# Changing an antibody's contacts with a Bacillales heme oxygenase

The surface covered by this antibody Fv combined a greasy patch of helix and strand side chains, an exposed strand edge, and a helix and loop bearing arginine and lysine. It belonged to a heme oxygenase from Bacillales. All structures and binding effects described here were predicted by computation, and none was measured.

Target sequence: MIVITNTIRVKKGAGESLAERFNRPGEVEKSQGFLALNLLQTRDTEEYDEFVVWTMWTSKEAHDEWTRGETFRKSHSGPRPDFILSSKITYYDVVGQRNPVSSPLEVN

Starting antibody: VH: EVQLVESGGGLVQPGGSLRLSCAASGFYSNNNEDHWVRQAPGKGLEWVAYIFEISGSTSYADSVKGRFTISADTSKNTAYLQMNSLRAEDTAVYYCAREDLFFLFFVDEDGGIGFDYWGQGTLVTVSS VL: DIQMTQSPSSLSASVGDRVTITCRASQSIGDWFAWYQQKPGKAPKLLIYSASNRQSGVPSRFSGSRSGTDFTLTISSLQPEDFATYYCQQNDDPPFTFGQGTKVEIK

The predicted pose of the binder on its target:
């Protein structure tokens, strides 16, 4: 299981423009091995706003297969807006995971 | 500033080989599609090949399949076109071009961006 | 392969004229289409992307449109600097083919 992030820095105050582009419907949710996608905003930044597009996949192979597909190539939001300062993709192996304690099963 | 600079062009005999380079600078991300487009003297544009750097996916025009190989070295922000078994009809100005992709992991788009960045071209002449 | 049939191959017009260039795709490509301008001795320059969107810095006299598989570039009032060859391109499916070009000459 892996996590892949795209860390995007934008001009201070431009975060609404990024969020509007993110709200378009997409096809990544239908991809084999896709688990989750979150848009995160980093707190307490001063000179820029920073967002992280956080995704989780069952395997690196599942993500790589998606990146080779037609859907991936066509998942761009158009030209790079001038408010985008940087973008950096980072790959993580999930080396540990903890889950909430499950409630006991209810008795009918 | 954003730039693409081709190098490696020159005069070569038929059957020879040549390697073109496209050095990129000033791009904001590590996710790019690198393309080669050629233009024979007095002729139109012909798309040649591309590589998508994040996946390593490649594709080639039929006229060059099996003879040309595109590659990229992301640590040097440079794309390459290895041209083997060159023929007279390969004589052209070779441009590198980029589609500067804004990748957000979400939405099918209304259409492509097109090649918004081009180098100034490097001349390849294949002649006896 | 998707063929792009561009017309006319050349035209002559006067400064101030309305100029129309057309391109037809051999199959449906949606809006995966671009127009380029190339001046002699220079690299091509992107004018229109996604069939109808002007690239940053492109004058408002340039516009693009689509009807099915038919694409049109319009220059509403031709200027002396619009002397160039114009190319259409599909970017839906590789190979990403160009039209043969339209050379615009000032009469």
């Amino acid at each position: 299981m892996i996590v892949i992030t795209n860390t995007i820095r934008v001009k201070k105050g431009a975060g609404e423009s990024l969020a509007e582009r993110f709200n378009r419907p997409g096809e990544v949710e239908k991809s084999q091995g896709f688990l989750a996608l979150n848009l995160l905003q980093t707190r307490d930044t001063e000179e820029y706003d920073e967002f992280v597009v956080w995704t989780m996949w069952t395997s690196k192979e599942a993500h790589d297969e998606w990146t080779r597909g037609e859907t991936f190539r066509k998942s761009h939001s158009g030209p790079r807006p001038d408010f985008i300062l940087s973008s950096k993709i980072t790959y993580y192996d999930v080396v540990g995971q903890r889950n909430p304690v499950s409630s006991p099963l209810e008795v009918n | 500033e954003v730039q693409l600079v081709e190098s490696g062009g020159g005069l070569v005999q038929p059957g020879g080989s040549l390697r073109l380079s496209c050095a990129a600078s000033g791009f904001y991300s590590n996710n790019n599609e690198d393309h080669w487009v050629r233009q024979a003297p007095g002729k139109g544009l012909e798309w040649v090949a591309y590589i998508f750097e994040i996946s390593g996916s490649t594709s080639y025009a039929d006229s060059v399949k099996g003879r040309f190989t595109i590659s990229a070295d992301t640590s040097k922000n440079t794309a390459y076109l290895q041209m083997n078994s060159l023929r007279a009809e390969d004589t052209a100005v070779y441009y590198c071009a980029r589609e500067d992709l804004f990748f957000l992991f979400f939405v099918d788009e209304d259409g492509g961006i097109g090649f918004d960045y081009w180098g100034q071209g490097t001349l390849v002449t294949v002649s006896s | 392969d998707i063929q792009m049939t561009q017309s006319p191959s050349s035209l002559s017009a006067s400064v101030g004229d309305r100029v129309t260039i057309t391109c037809r795709a051999s199959q449906s490509i949606g809006d995966w289409f671009a127009w380029y301008q190339q001046k002699p001795g220079k690299a091509p320059k992107l004018l229109i992307y996604s069939a109808s969107n002007r690239q940053s810095g492109v004058p408002s006299r340039f516009s693009g449109s689509r009807s099915g598989t038919d694409f049109t570039l319009t220059i509403s009032s031709l200027q002396p600097e619009d002397f160039a060859t114009y190319y259409c391109q599909q970017n839906d499916d590789p190979p990403f083919t160009f039209g043969q070009g339209t050379k615009v000459e000032i009469k």

Numbering runs sequentially along each chain, not by an antibody scheme. Antibody residues are labelled heavy-chain or light-chain, and unlabelled residues belong to the target.

At the start, heavy-chain residues 102 to 106 in CDR-H3, four phenylalanines and a leucine, lay against Ile8, Leu18, Phe22, Trp66, Phe72 and Ile84. CDR-H1 met the strand around Ser87, CDR-H2 reached Thr67, and the light chain faced Arg73, Lys74 and Pro79. Each variant was made from the best design so far and compared with it.

## Heavy-chain Asp110Gln and light-chain Phe96Glu

This variant was predicted to bind about as tightly as the starting design and was not kept. Light-chain Phe96 had packed against Arg73, and the glutamate formed a salt bridge there instead, perhaps an even trade. Heavy-chain position 110 went from no steady contact to grazing Ser77 and Gly78.

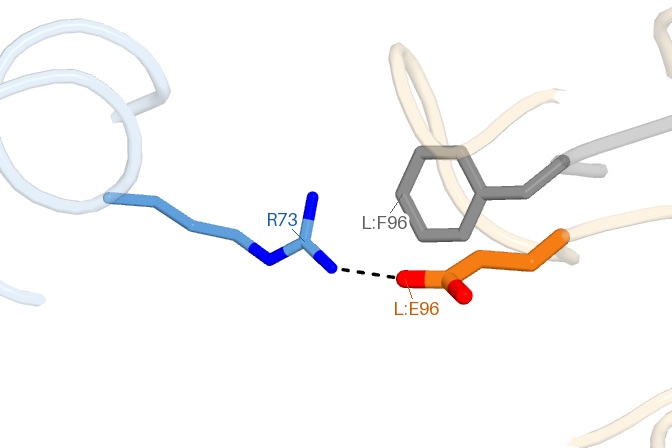
Light-chain Phe96Glu beside Arg73, with the old side chain in gray, the new one in orange and the target in blue. Each close-up shows one of several predicted models, with close polar atoms joined by dashes; a bond that most other predictions lack is treated as absent in the text.

## Heavy-chain Asn30Ser and Leu104Ile, light-chain Asn91Val

The result was a predicted loss. Heavy-chain Leu104 had rested on Ile8 and Leu18, heavy-chain Asn30 had skimmed Ser87 to Ile89, and light-chain Asn91 had made a backbone hydrogen bond with Arg73. Isoleucine branches closer to the backbone than leucine and might have fitted less well, but the variant had no reliable pose in which to check.

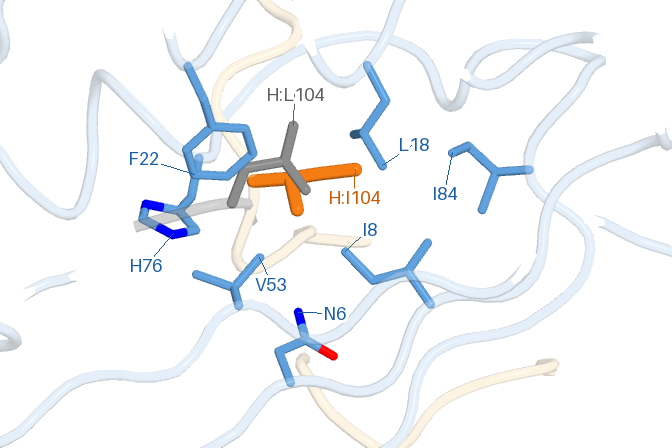
Heavy-chain Leu104Ile among Ile8, Leu18, Phe22 and Ile84.

## Heavy-chain Asn30His and Phe102Lys, light-chain Asn91Trp

These changes were inferior by the score, and the antibody could not be placed with confidence. Heavy-chain Phe102 had packed against Arg80, Pro81 and Ile84, so lysine plausibly removed a greasy contact and brought positive charge near an arginine. Both asparagines were replaced again, however, leaving the cause open.

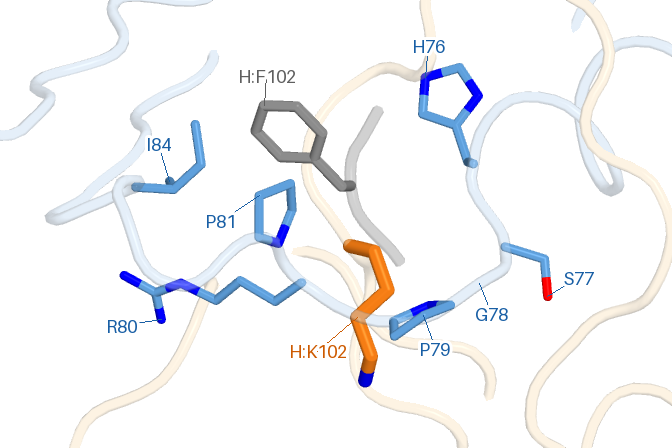
Heavy-chain Phe102Lys near Arg80, Pro81 and Ile84.

## Heavy-chain Tyr28Ile and Val107Gly

Predicted binding hardly moved, and the starting design stayed. Heavy-chain Tyr28 had covered Arg80, Ile84, Ser86 and Ser87, with a backbone hydrogen bond to Ser87, whereas isoleucine kept only Arg80. Glycine gave up the packing of heavy-chain Val107 on Pro25. Neither original side chain appeared essential.

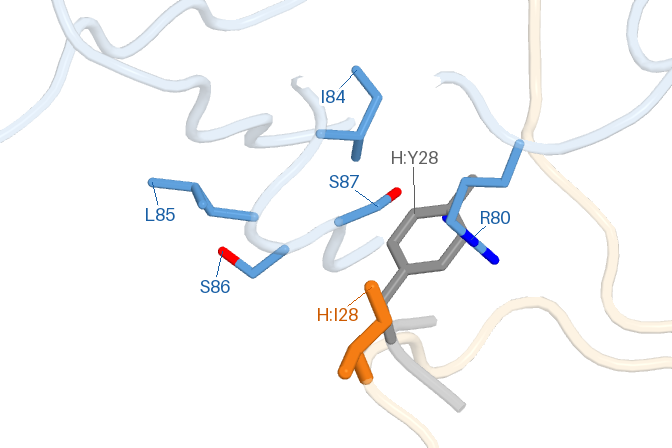
Heavy-chain Tyr28Ile beside Arg80 and Ile84 to Ser87.

## Heavy-chain Val107Thr

Alone, heavy-chain Val107Thr brought no predicted gain or loss and was set aside. Threonine, similar in shape to valine but polar, left Pro25 and only brushed Ser75. The Pro25 contact therefore seemed to be worth little.

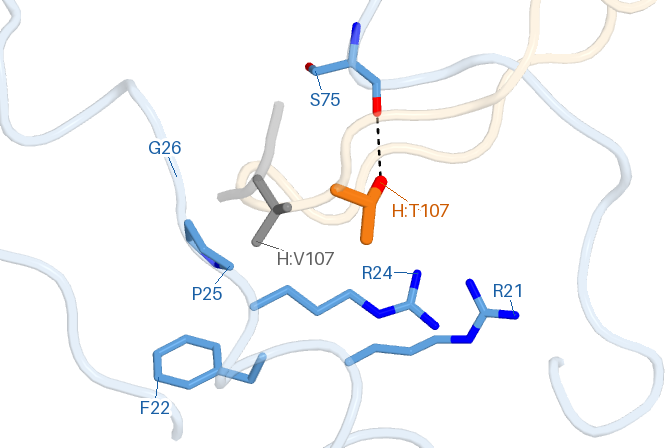
Heavy-chain Val107Thr near Arg21, Pro25 and Ser75.

## Heavy-chain Ile54Val and Asp108Ser, light-chain Tyr49Phe

This variant was level with the starting design by the score and was not adopted. Heavy-chain position 54 exchanged packing on Phe72 and Ile89 for packing on Thr67 and a backbone hydrogen bond to Tyr91. Serine removed the negative charge of heavy-chain Asp108 near Glu27, and light-chain position 49 held Pro79 without its hydroxyl. Any relief of repulsion was apparently small or offset.

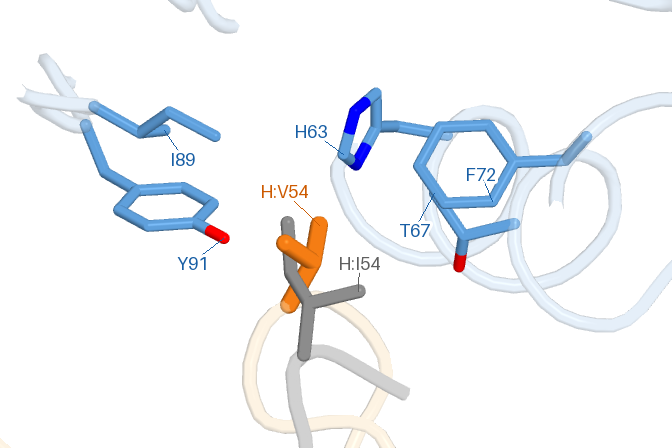
Heavy-chain Ile54Val among Thr67, Phe72, Ile89 and Tyr91.

## Heavy-chain Ser57Tyr

Heavy-chain Ser57Tyr left predicted binding about the same and was dropped. The ring packed against Arg68, which serine had only grazed, while heavy-chain Tyr28 lost Ile84. An added contact did not necessarily mean a better design.

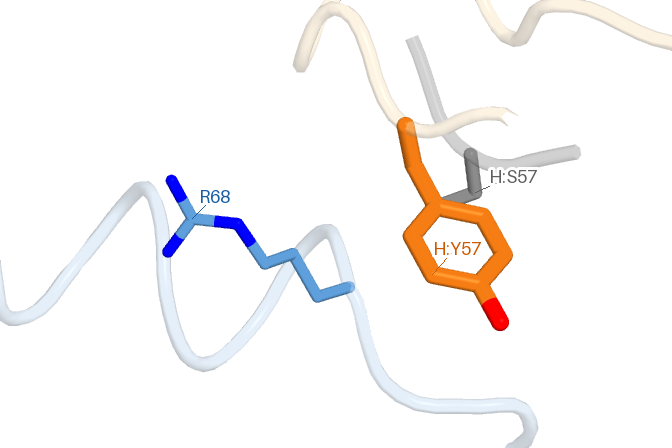
Heavy-chain Ser57Tyr beside Arg68.

## Heavy-chain Asn30Met, light-chain Trp32Gln and Phe96Glu

The variant was predicted to bind more weakly and gave no dependable pose. Light-chain Trp32 had offered Lys74 a broad aromatic face, which glutamine cannot provide. Since light-chain Phe96Glu had been tolerated earlier, suspicion fell on the lost tryptophan or on heavy-chain Asn30, whose replacements had each accompanied a loss.

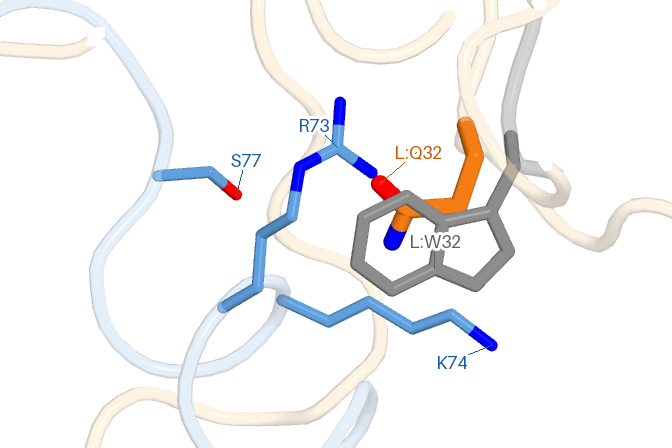
Light-chain Trp32Gln near Arg73, Lys74 and Ser77.

## Heavy-chain Phe105Ile and Val107Ser, light-chain Phe96Trp

The score showed no real difference, so the starting design remained. Heavy-chain Phe105 had touched Asn6, Val53, Thr55 and Trp66, and isoleucine kept Trp66 while reaching Val28 of the target. The new serine left Pro25, and the tryptophan still packed on Arg73. Keeping a hydrophobic group on Trp66 and a ring on Arg73 may have been enough here.

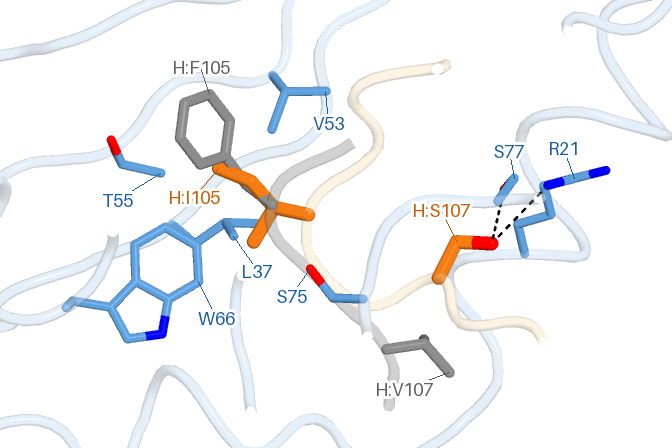
Heavy-chain Phe105Ile and Val107Ser near Val53, Trp66 and Ser75.

## Heavy-chain Tyr28His and Ser55Asn

This pair gave a predicted gain and became the best design so far. Heavy-chain Ser55 had simply rested on Thr67, whereas asparagine hydrogen-bonded to both its side chain and backbone and packed on Arg68. The histidine kept Arg80 and the Ser87 backbone bond, lost the other packing made by tyrosine, and hydrogen-bonded to the backbone of Leu85. The new polar contacts probably helped, though neither change was tested alone.

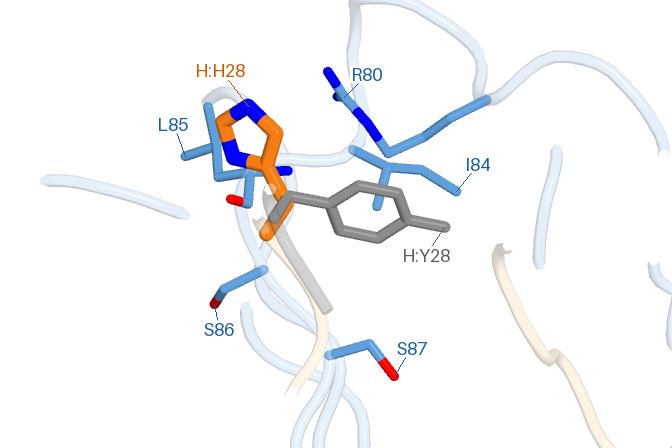
Heavy-chain Tyr28His beside Arg80, Leu85 and Ser87.

## Heavy-chain Asn55Gln and Val107Tyr

A large predicted loss followed, with no trustworthy pose. Glutamine carries the same amide one carbon farther out and may have overshot Thr67. Heavy-chain Val107 had by then only skimmed Arg21 and Arg24, but tyrosine was much bulkier than the residues tolerated there, so either change could have been responsible.

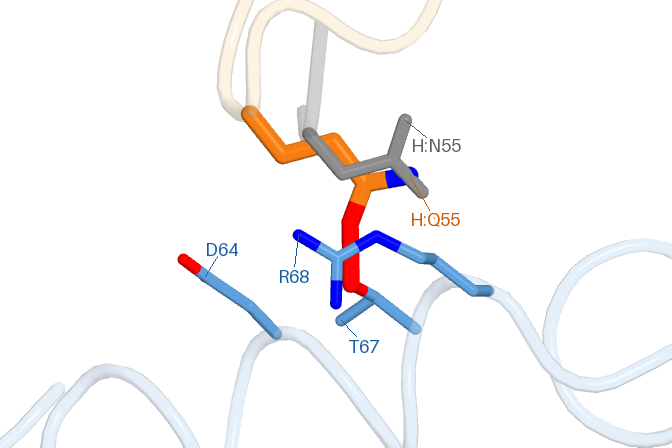
Heavy-chain Asn55Gln near Asp64, Thr67 and Arg68.

## Heavy-chain Asp100Glu

Heavy-chain Asp100Glu was predicted to bind more tightly and was carried forward. The aspartate had formed a salt bridge with Arg80, yet the longer glutamate merely grazed Gly78. Nearby, heavy-chain Glu99 traded a salt bridge with Arg73 for a hydrogen bond to Ser77, and heavy-chain Leu104 gained Pro81 and Ile84. The contacts at the changed position did not explain the gain, which may have come from CDR-H3 settling differently.

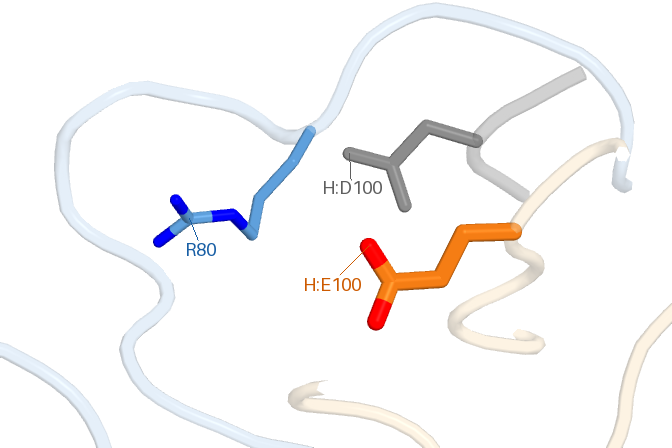
Heavy-chain Asp100Glu near Arg80.

## Heavy-chain Ser29Val, Asn55His and Gly111Leu

By the score, this variant was far inferior. Histidine kept the hydrogen bond to the Thr67 backbone, but lost the one to its side chain and moved its packing from Asp64 to Arg68. The valine packed on Ser87, and the leucine brushed Ser77 where glycine had made no steady contact. Losing the asparagine was a plausible cause, although replacing a glycine can also strain a loop.

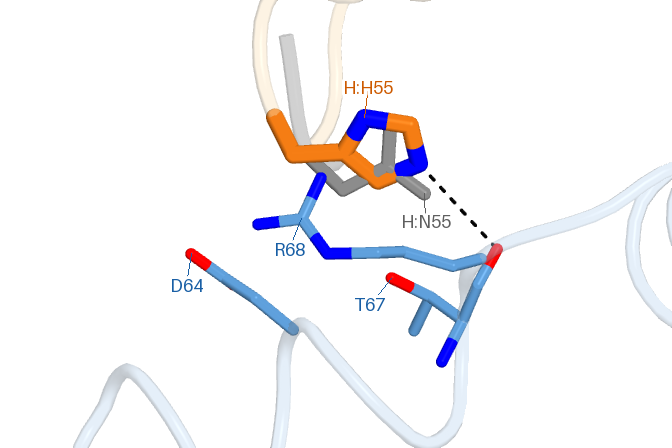
Heavy-chain Asn55His beside Asp64, Thr67 and Arg68.

## Heavy-chain Asn55Glu

Heavy-chain Asn55Glu was predicted to bind much more weakly. Glutamate lost both hydrogen bonds to Thr67 and kept only the contact with Asp64, placing like charges together. This single change isolated the position's importance. Taken with the glutamine and histidine variants, it suggested that the site suited a short, neutral hydrogen-bond donor.

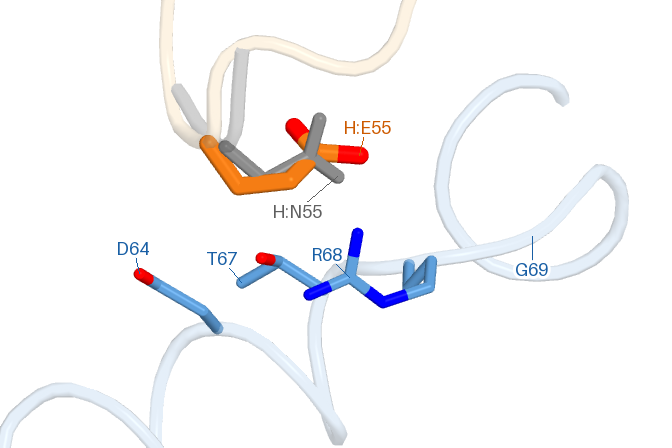
Heavy-chain Asn55Glu near Asp64, Thr67 and Arg68.

## Heavy-chain His28Val, Val107Thr and Gly114Phe

These changes were superior by the score and formed the new best design so far. Heavy-chain His28 had by then retained only its Ser87 backbone bond, and valine, a good strand former, kept it while packing on Arg80, Leu85 and Ser86. Neither the threonine nor the phenylalanine made steady target contact. Heavy-chain Glu100 also gained a salt bridge with Arg80. Better strand packing was a reasonable explanation, but indirect effects of the CDR-H3 changes could not be excluded.

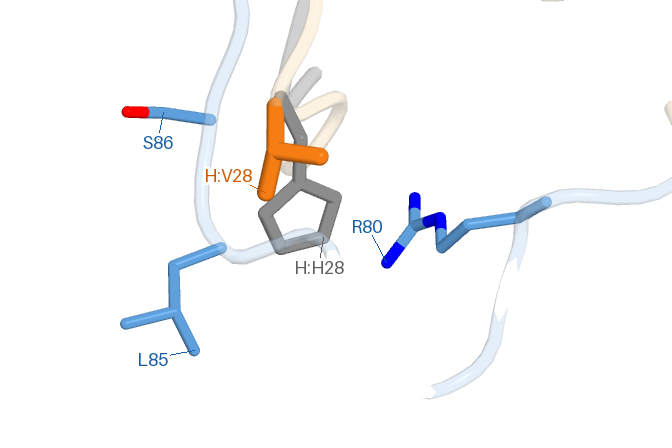
Heavy-chain His28Val beside Arg80, Leu85 and Ser86.

## Heavy-chain Asn32His

Heavy-chain Asn32His caused a large predicted loss, although neither residue steadily touched the target. Heavy-chain Phe52 lost Arg73, and heavy-chain Ile54 lost His63 and its backbone bond to Tyr91, while a few contacts appeared elsewhere. The asparagine may have supported the neighbouring loops in a way that the larger ring could not.

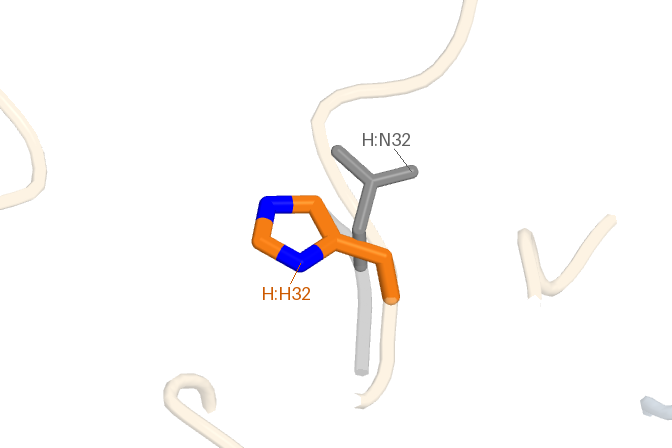
Heavy-chain Asn32His, with no target residue close enough to be drawn.

## Heavy-chain Phe105Leu and light-chain Phe96Tyr

The pair was predicted to bind more weakly and was discarded. Leucine kept Trp66, exchanged Phe22 for Val53 and made a backbone hydrogen bond with His76. Tyrosine replaced packing on Arg73 with hydrogen bonds to Glu70 and Arg73. Heavy-chain Phe102 lost Pro81, and heavy-chain Leu104 lost Phe83 and Ile84. Both changed positions had tolerated other residues earlier, so this wider loss of packing may have mattered more than either ring.

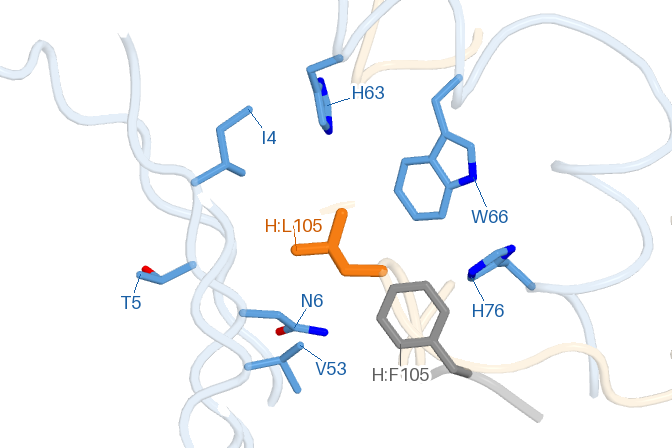
Heavy-chain Phe105Leu near Val53, Trp66 and His76, with the old binder laid onto the new pose.

## The final design

The best design overall carried heavy-chain Tyr28Val, Ser55Asn, Asp100Glu, Val107Thr and Gly114Phe, with the light chain unchanged. It was predicted to bind far more tightly than the starting design, and its modelled interface was moderately confident.

Final antibody: VH: EVQLVESGGGLVQPGGSLRLSCAASGFVSNNNEDHWVRQAPGKGLEWVAYIFEINGSTSYADSVKGRFTISADTSKNTAYLQMNSLRAEDTAVYYCAREELFFLFFTDEDGGIFFDYWGQGTLVTVSS VL: DIQMTQSPSSLSASVGDRVTITCRASQSIGDWFAWYQQKPGKAPKLLIYSASNRQSGVPSRFSGSRSGTDFTLTISSLQPEDFATYYCQQNDDPPFTFGQGTKVEIK

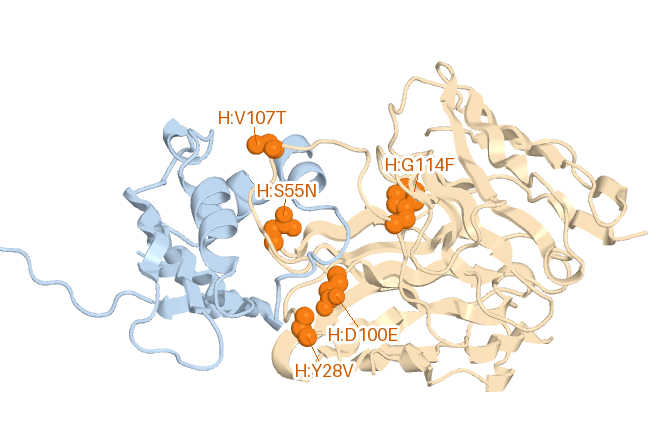
The final complex, with the target in pale blue, the antibody in pale orange and side chains that differ from the start as orange spheres.

## What this target wanted from a binder

The predictions favored hydrophobic side chains at heavy-chain positions 102 to 105, covering Ile8, Phe22, Trp66, Phe72, Phe83 and Ile84. Along the strand edge, they favored backbone pairing with Ser87, with a compact valine at heavy-chain 28 and asparagine retained at heavy-chain 30. Heavy-chain Ile54 bridged His63, Thr67 and Ile89.

The clearest side-chain preferences were asparagine at heavy-chain 55, hydrogen-bonding to Thr67, and glutamate over aspartate at heavy-chain 100, near Arg80. Light-chain Trp32 and Phe96 supplied rings against Lys74 and Arg73, and light-chain Asn91 kept its backbone bond with Arg73, though none was tested alone. Heavy-chain 107 accepted several small residues.

The predictions argued against negative charge, and probably extra bulk, at heavy-chain 55, and against histidine at heavy-chain 32. More tentatively, they discouraged positive charge at heavy-chain 102 and new polar contacts that came at the cost of CDR-H3 packing.